Side-chain swaps in a nanobody against a bacterial MoaD/ThiS family protein

The target is a bacterial protein of the MoaD/ThiS family, a group known as small sulfur carriers. The site spans several strands and their neighboring loops, where aromatic and aliphatic side chains lie alongside lysines.

Target sequence: MNGQITILYFGHLAEMLGRESEILFLPRTIHDIQGLMAHLARRGENWTVVFEKPRESMKITVNKQFSEASTPVQSGDEIAFVAFSMA

The binder is a nanobody of 126 residues, with this starting sequence: QVQLQESGGGLVQAGGSLRLSCAASGRNLSILLMGWYRQAPGKEREFVATIMSSGSTDYADSVKGRFTISRDNAKNTVYLQMNSLKPEDTAVYYCAAFILLLTGGRGTLSDDSMYWGQGTQVTVSS

The two are predicted to dock like this:
């Protein structure tokens, strides 16, 4: 099993991060959305701005269901980060 | 295709109330989230309130206790009840939605999952 996930970036996030999607091989240490966001934040620059202290207005889905920081993430999941505005 | 239509804006004195509506139209929709954003002159568009398909709501700190978002699932319509209005609430209010388009009962997330309305002006005079 290849432990990979698909990540989608909607709205303002796609502009800030310079991509609309990516496939990520899930590091063994990442178990939930909070861990995933911390991993993405370590990329630096706008990734840190978006993911280190995410705004409440950013919404997250796992497999098309709204999720929280504690929601588990596992191989095969589709994760979407959605932000309509910067504020 | 999907369209969002706001209504209910206008001029009101401070302390007054307004109720905004936003109706989503289109075929084969699963609306995951609807909400309200506002933009005052010279400022960036800012979050006001959202309601998710689960019924969960979120509010900006500046409107908590004064504004209430609600949803009529049968009409694909969201409402924003705005009470105790202040001059700083003056702005164009935009409806926004995150929508799955259903094909054969399956929803997909794509570039066209995010929608905005055209905006409705709210002006609060002192």
């Amino acid at each position: 099993m290849n432990g990979q996930i698909t990540i989608l970036y909607f709205g303002h996030l796609a502009e800030m991060l310079g991509r609309e999607s990516e496939i990520l091989f899930l590091p063994r240490t990442i178990h939930d959305i909070q861990g995933l966001m911390a991993h993405l934040a370590r990329r630096g620059e706008n990734w840190t701005v978006v993911f280190e202290k995410p705004r409440e207005s950013m919404k997250i889905t796992v497999n098309k269901q709204f999720s929280e920081a504690s929601t588990p993430v596992q191989s095969g999941d589709e994760i979407a980060f959605v932000a309509f505005s910067m504020a | 295709q999907v369209q969002l239509q706001e209504s209910g804006g206008g001029l009101v004195q401070a302390g007054g109330s307004l109720r905004l509506s936003c109706a989503a139209s289109g075929r084969n929709l699963s609306i995951l989230l609807m909400g309200w954003y506002r933009q005052a002159p010279g400022k960036e568009r800012e979050f006001v309130a959202t309601i998710m398909s689960s019924g969960s709501t979120d509010y900006a700190d500046s409107v908590k206790g004064r504004f209430t978002i609600s949803r009529d699932n049968a009409k694909n319509t969201v409402y924003l009840q705005m009470n105790s209005l202040k001059p700083e609430d003056t702005a164009v209010y935009y409806c926004a939605a995150f929508i799955l388009l259903l094909t054969g009962g399956r929803g997909t997330l794509s570039d066209d999952s995010m929608y905005w309305g055209q905006g409705t002006q709210v002006t609060v005079s002192s």

Numbering runs sequentially along each chain and follows no antibody scheme. All structures here are predicted, and each effect comes from comparing modelled interfaces, with nothing measured. Each design makes one swap in the incumbent, the best design so far.

Introducing Ala97 to Trp into the binder's CDR3 keeps its predicted affinity about the same. Alanine only grazes the target's Phe84, and tryptophan does no more, so the large ring apparently finds no extra surface to cover. The binder's Met114 also loses contact with the target's Val82, at no evident net cost. Ala97 stays.

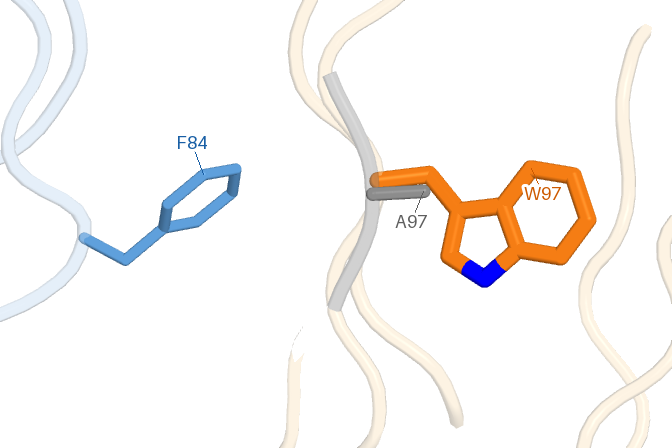
Ala97 to Trp, with the old side chain in gray, the new one in orange and the target's Phe84 in blue. Only one of the repeated predictions is pictured each time, with dashes for its possible hydrogen bonds; the discussion ignores those that don't recur across predictions.

Computed against the incumbent, Phe98 to His in CDR3 is negative for binding. Phenylalanine nestles against the target's Phe10, Val82 and Phe84, whereas the histidine variant cannot be placed reliably on the target. A smaller, more polar ring is probably a poor match for this hydrophobic patch. Phe98 stays.

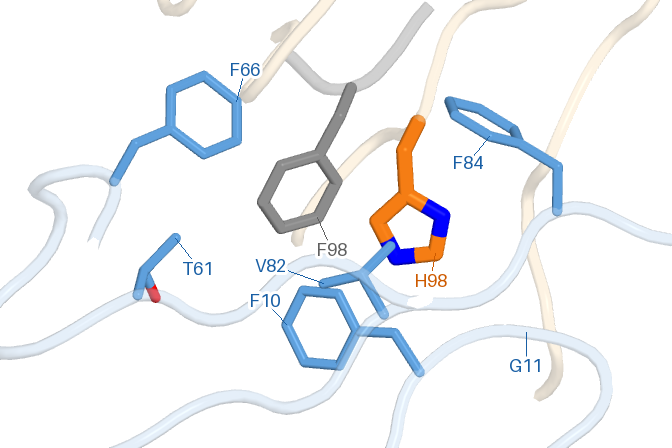
Phe98 to His, shown with the target's Phe10, Gly11, Thr61, Phe66, Val82 and Phe84.

Under Asp111 to Lys in CDR3, predicted binding is better. Aspartate holds a negative charge close to the target's Glu20, which is also negative. Lysine removes that pairing and makes only glancing contact with the target's Phe10. The gain likely comes from relieving repulsion, since no new salt bridge appears. This design becomes the incumbent.

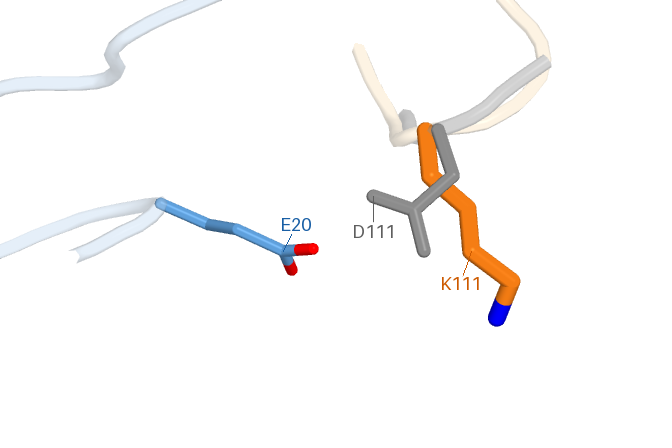
Asp111 to Lys, shown with the target's Glu20.

The takeaway for Leu29 to Phe in CDR1 is that modelled binding improves. Neither residue keeps a consistent contact with the target, so the contacts do not explain the gain. The larger ring might help settle the loop that carries the binder's Leu32 and Leu33, both of which lie against the target's Phe66, but that is conjecture. Phe29 joins Lys111 in the incumbent.

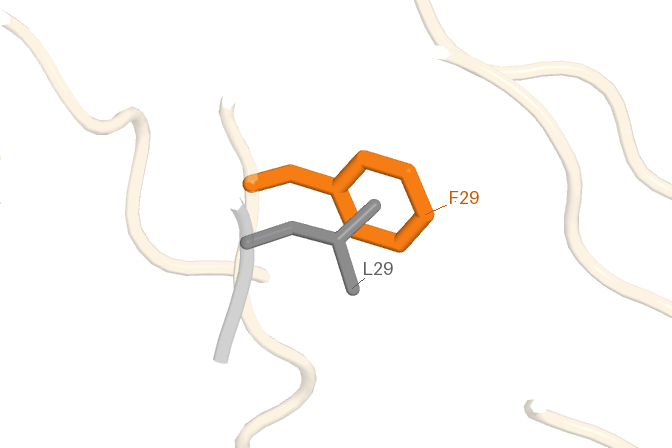
Leu29 to Phe, with no target residue near enough to draw.

In the modelled complex, the Met114 to Lys variant binds far less favorably than the incumbent. This CDR3 methionine rests on the target's Phe10, Val82 and Phe84, sharing the patch with the binder's Phe98. With lysine, no dependable bound arrangement emerges. Lysine is similarly long and flexible, but its charged tip is probably costly to withdraw from water into such nonpolar surroundings. Met114 stays.

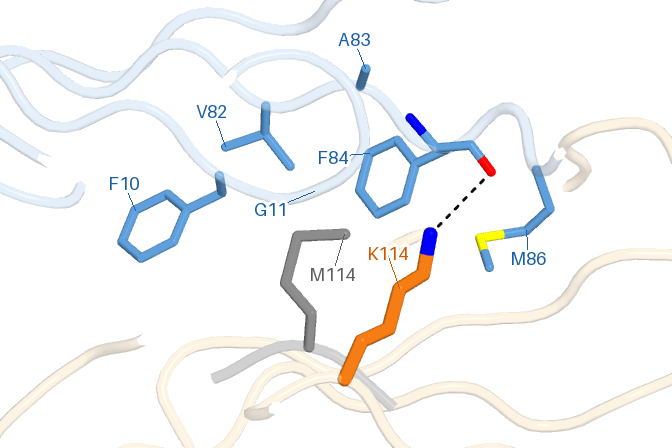
Met114 to Lys, shown with the target's Phe10, Gly11, Val82, Ala83, Phe84 and Met86.

Introducing Gly107 to Tyr into CDR3 leaves the expected affinity about where it is. Glycine brushes the target's Lys64, and tyrosine does the same despite its size, which suggests that the ring lies mostly outside the interface. The contact between the binder's Met114 and the target's Val82 drops out here too. The swap is not carried forward.

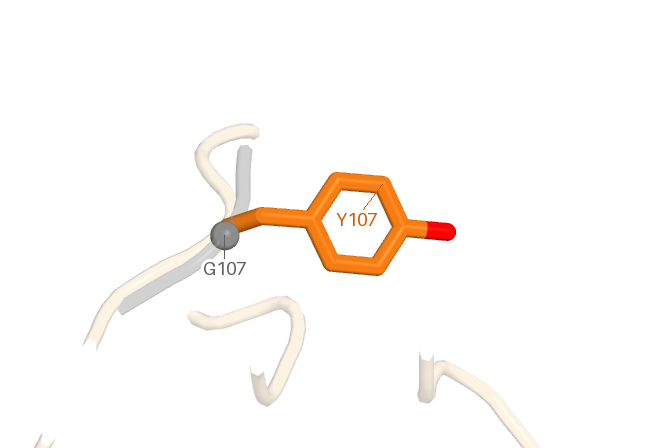
Gly107 to Tyr, with no target residue close enough to show.

Computed against the incumbent, Thr108 to Val in CDR3 is flat for binding. Valine trades threonine's hydroxyl for a methyl group, and both residues just skim the target's Lys64, so the hydroxyl seems to contribute little. The binder's Met52 gains contact with the target's Lys59 without a clear benefit. Thr108 stays.

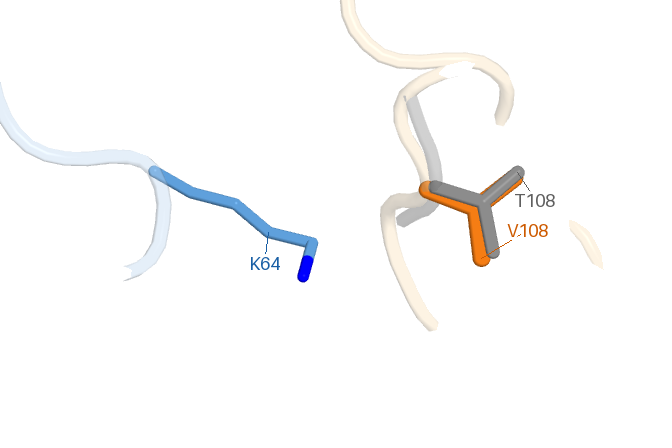
Thr108 to Val, shown with the target's Lys64.

Under Phe98 to Leu in CDR3, predicted binding is worse. Leucine still meets the target's Phe10 and Val82 but gives up the contact with Phe84. Elsewhere, the binder's Met114 loses the target's Val82, while the binder's Lys111 comes to rest against the target's Glu20. Taken with the histidine result, this suggests that the position needs both the nonpolar character and the reach of a phenyl ring. The incumbent keeps Phe98.

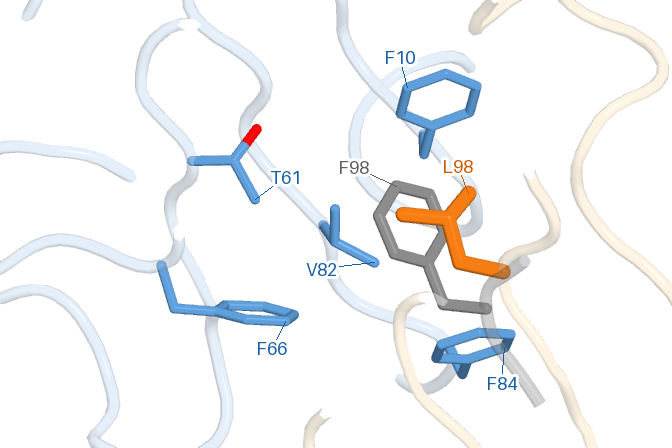
Phe98 to Leu, shown with the target's Phe10, Thr61, Phe66, Val82 and Phe84.

For Thr108 to Gln in CDR3, the takeaway is that computed binding holds steady. Glutamine is longer and offers an amide, yet like threonine it only grazes the target's Lys64. The binder's Met52 again picks up the target's Lys59 to no clear effect. With polar and nonpolar replacements faring alike, this position appears peripheral. Thr108 stays.

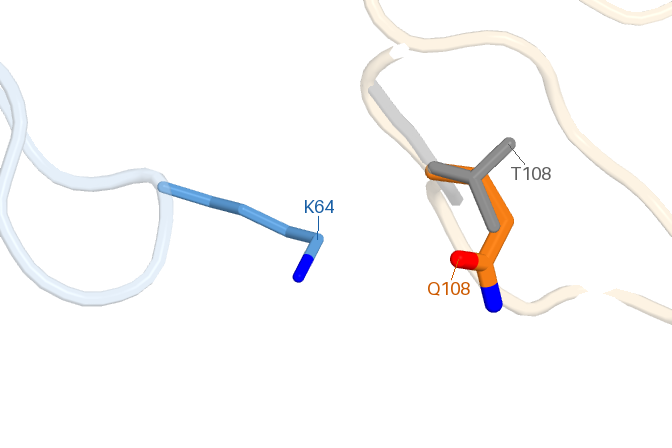
Thr108 to Gln, shown with the target's Lys64.

In the predicted complex, the Ser54 to Gly variant binds more favorably than the incumbent. Neither serine nor glycine at this CDR2 position has a lasting contact with the target, leaving the gain without a direct explanation. Glycine allows backbone angles that other residues disfavor, so it may let the loop adopt a more comfortable shape. The incumbent now carries Phe29, Gly54 and Lys111.

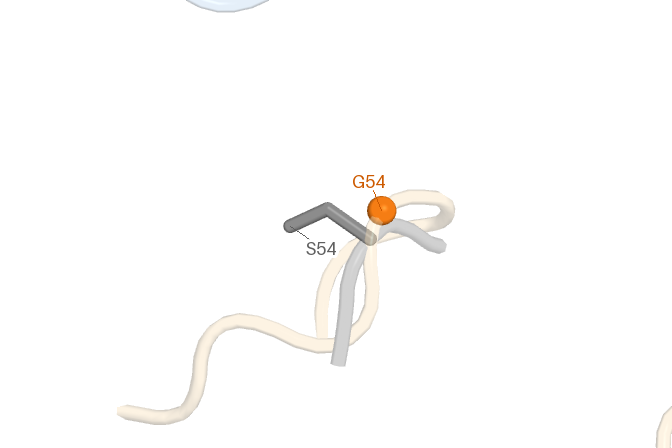
Ser54 to Gly, with no target residue within drawing range.

Introducing Met114 to Asp into the binder sharply lowers its predicted affinity. Methionine reaches from CDR3 to the target's Phe10, Val82 and Phe84, but with aspartate the binder's placement becomes uncertain. A short, strongly hydrated carboxylate is unlikely to cover that patch. Since lysine also fares badly here, the sign of the charge is probably not the issue. Met114 stays.

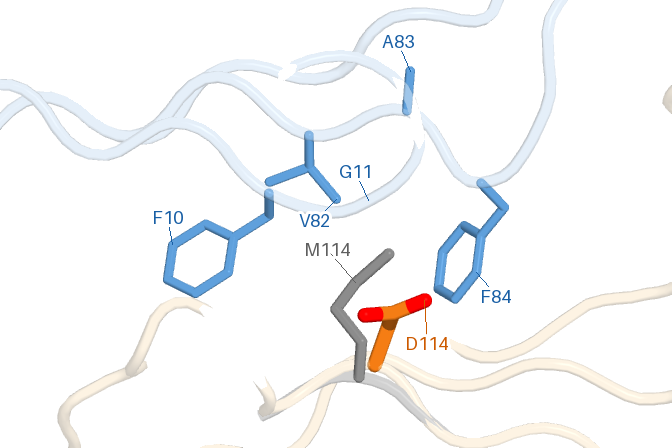
Met114 to Asp, laid onto the incumbent's pose and shown with the target's Phe10, Gly11, Val82, Ala83 and Phe84.

Computed against the incumbent, Gly107 to Glu in CDR3 is neutral for binding. A carboxylate could in principle pair with the target's Lys64, but glutamate touches it as lightly as glycine does, and no salt bridge forms. The new charge probably remains in water. Gly107 stays.

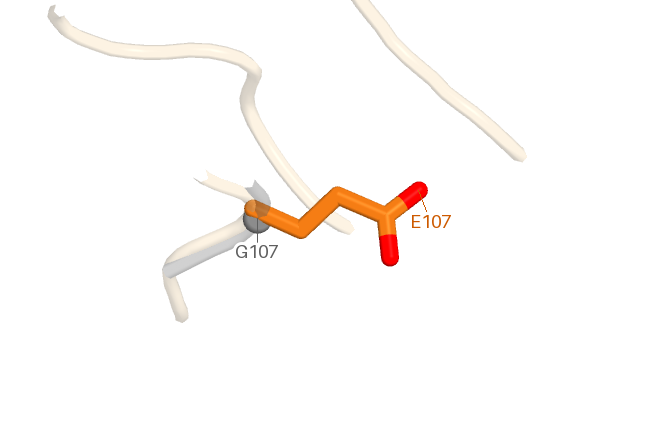
Gly107 to Glu, with no target residue near enough to draw.

Under Leu32 to Asp in CDR1, modelled binding is far worse. Leucine lies against the ring of the target's Phe66, while the aspartate variant finds no reliable position on the target. The two side chains branch similarly, so the loss likely comes from putting a charge where a hydrocarbon covers an aromatic surface. The incumbent keeps Leu32.

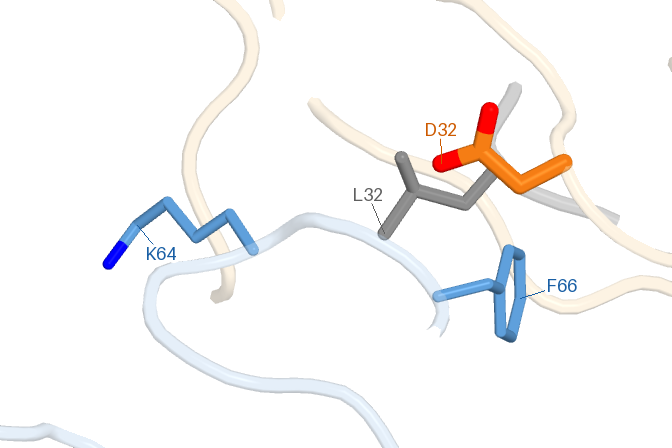
Leu32 to Asp, shown with the target's Lys64 and Phe66.

The takeaway for Leu100 to Phe in CDR3 is that predicted binding deteriorates steeply. Leucine sits against the target's Lys64, whose long stem offers nonpolar surface despite its charged tip. Phenylalanine holds no consistent contact with the target. Both residues are hydrophobic, so the problem is probably shape, with the broad, rigid ring unable to settle where leucine fits. Leu100 stays.

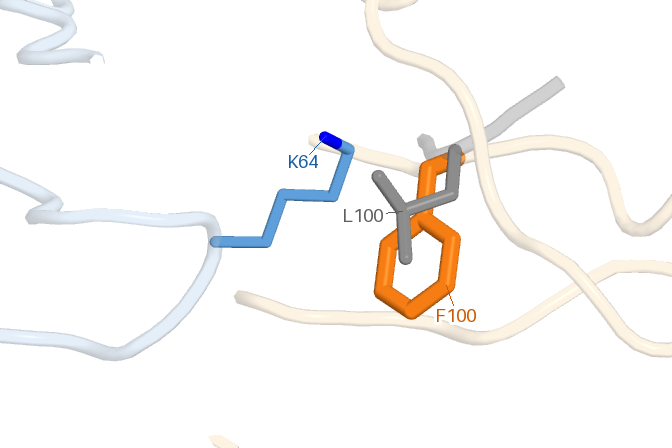
Leu100 to Phe, shown with the target's Lys64.

In the computed complex, the Met114 to Phe variant binds much less favorably than the incumbent. The new CDR3 ring keeps contact with the target's Phe84 and meets its Gly11, but loses the target's Phe10 and Val82, both of which methionine reaches. Being nonpolar is apparently not enough here. Methionine's slender, flexible chain may follow a contour that a flat ring cannot. The swap is dropped.

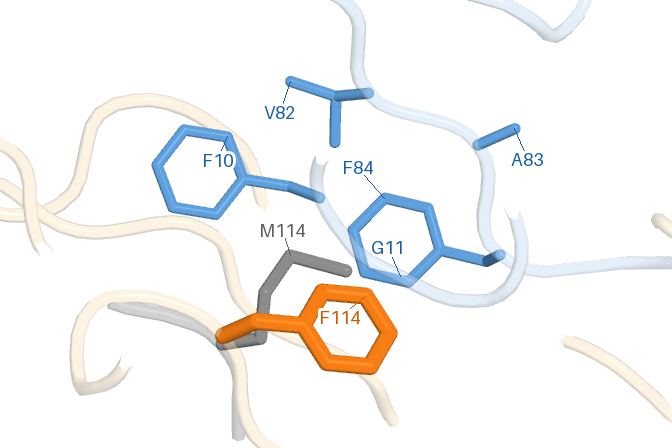
Met114 to Phe, shown with the target's Phe10, Gly11, Val82, Ala83 and Phe84.

Introducing Met114 to Gln into CDR3 greatly lowers the expected affinity. Methionine's contacts with the target's Phe10, Val82 and Phe84 give way to a complex too uncertain to interpret. Glutamine is uncharged and close to methionine in length and flexibility, which suggests that even a neutral amide is too polar for this spot. Met114 stays.

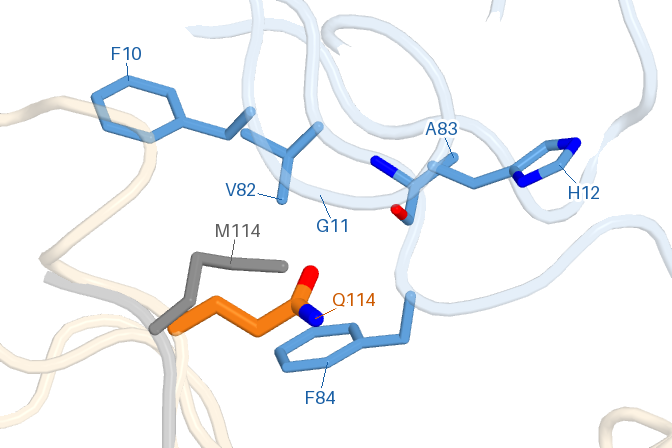
Met114 to Gln, laid onto the incumbent's pose and shown with the target's Phe10, Gly11, His12, Val82, Ala83 and Phe84.

Computed against the incumbent, Gly107 to Trp in CDR3 leaves binding about level. Even the largest side chain merely brushes the target's Lys64, as glycine does. Together with the tyrosine and glutamate results, this points to a position with ample room and little target surface within reach. Gly107 stays.

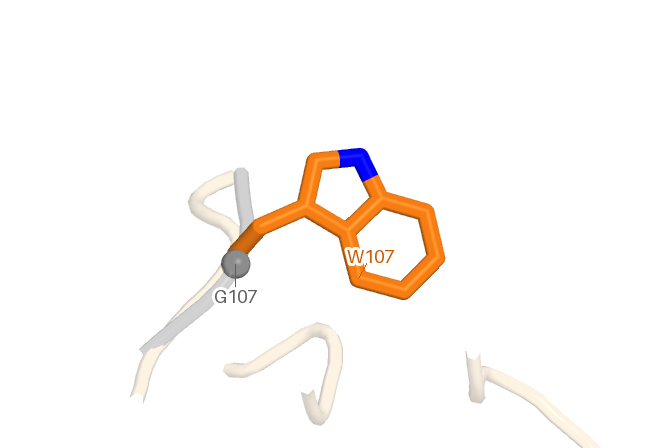
Gly107 to Trp, with no target residue close enough to show.

The best design overall carries Leu29 to Phe, Ser54 to Gly and Asp111 to Lys. It is predicted to bind far better than the starting design, and its interface is modelled with moderate confidence.

Final sequence: QVQLQESGGGLVQAGGSLRLSCAASGRNFSILLMGWYRQAPGKEREFVATIMSGGSTDYADSVKGRFTISRDNAKNTVYLQMNSLKPEDTAVYYCAAFILLLTGGRGTLSKDSMYWGQGTQVTVSS

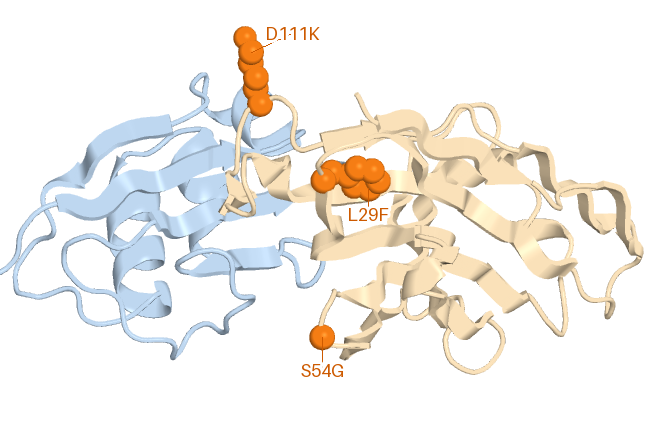
The whole final complex, with the target in pale blue, the binder in pale orange and the binder's Phe29, Gly54 and Lys111 as orange spheres.

The predictions favor a binder that covers the target's Phe10, Val82 and Phe84 with closely fitting nonpolar side chains. At binder position 98 that means phenylalanine over histidine or leucine. At 114 it means methionine, with the charged, polar and aromatic replacements all faring far worse. Leucine is favored at binder position 32, against the target's Phe66, and at 100, against the target's Lys64.

Other contacts surround these, though no swap tests their importance. The binder's Leu33, Tyr37, Ala96 and Trp116 gather around the target's Phe84, the binder's Met52 meets the target's Phe66, and the binder's Leu109 spans the target's Leu8, Phe10 and Lys64. The binder's Phe47 rests on the target's Ser57 and shares a backbone hydrogen bond with the target's Ala87. The binder's Asp58 forms a salt bridge with the target's Lys59, although it also lies near the like charge of the target's Glu56.

Outside the core, the predictions prefer lysine to aspartate at binder position 111, near the target's Glu20, and they favor phenylalanine at 29 and glycine at 54 for reasons the contacts do not reveal. Binder positions 97, 107 and 108 accept the swaps tried without gaining from them. What the predictions disfavor is charge or polarity on the target's hydrophobic surface, an acidic residue beside its Glu20, and a bulky ring in place of the binder's Leu100 or Met114.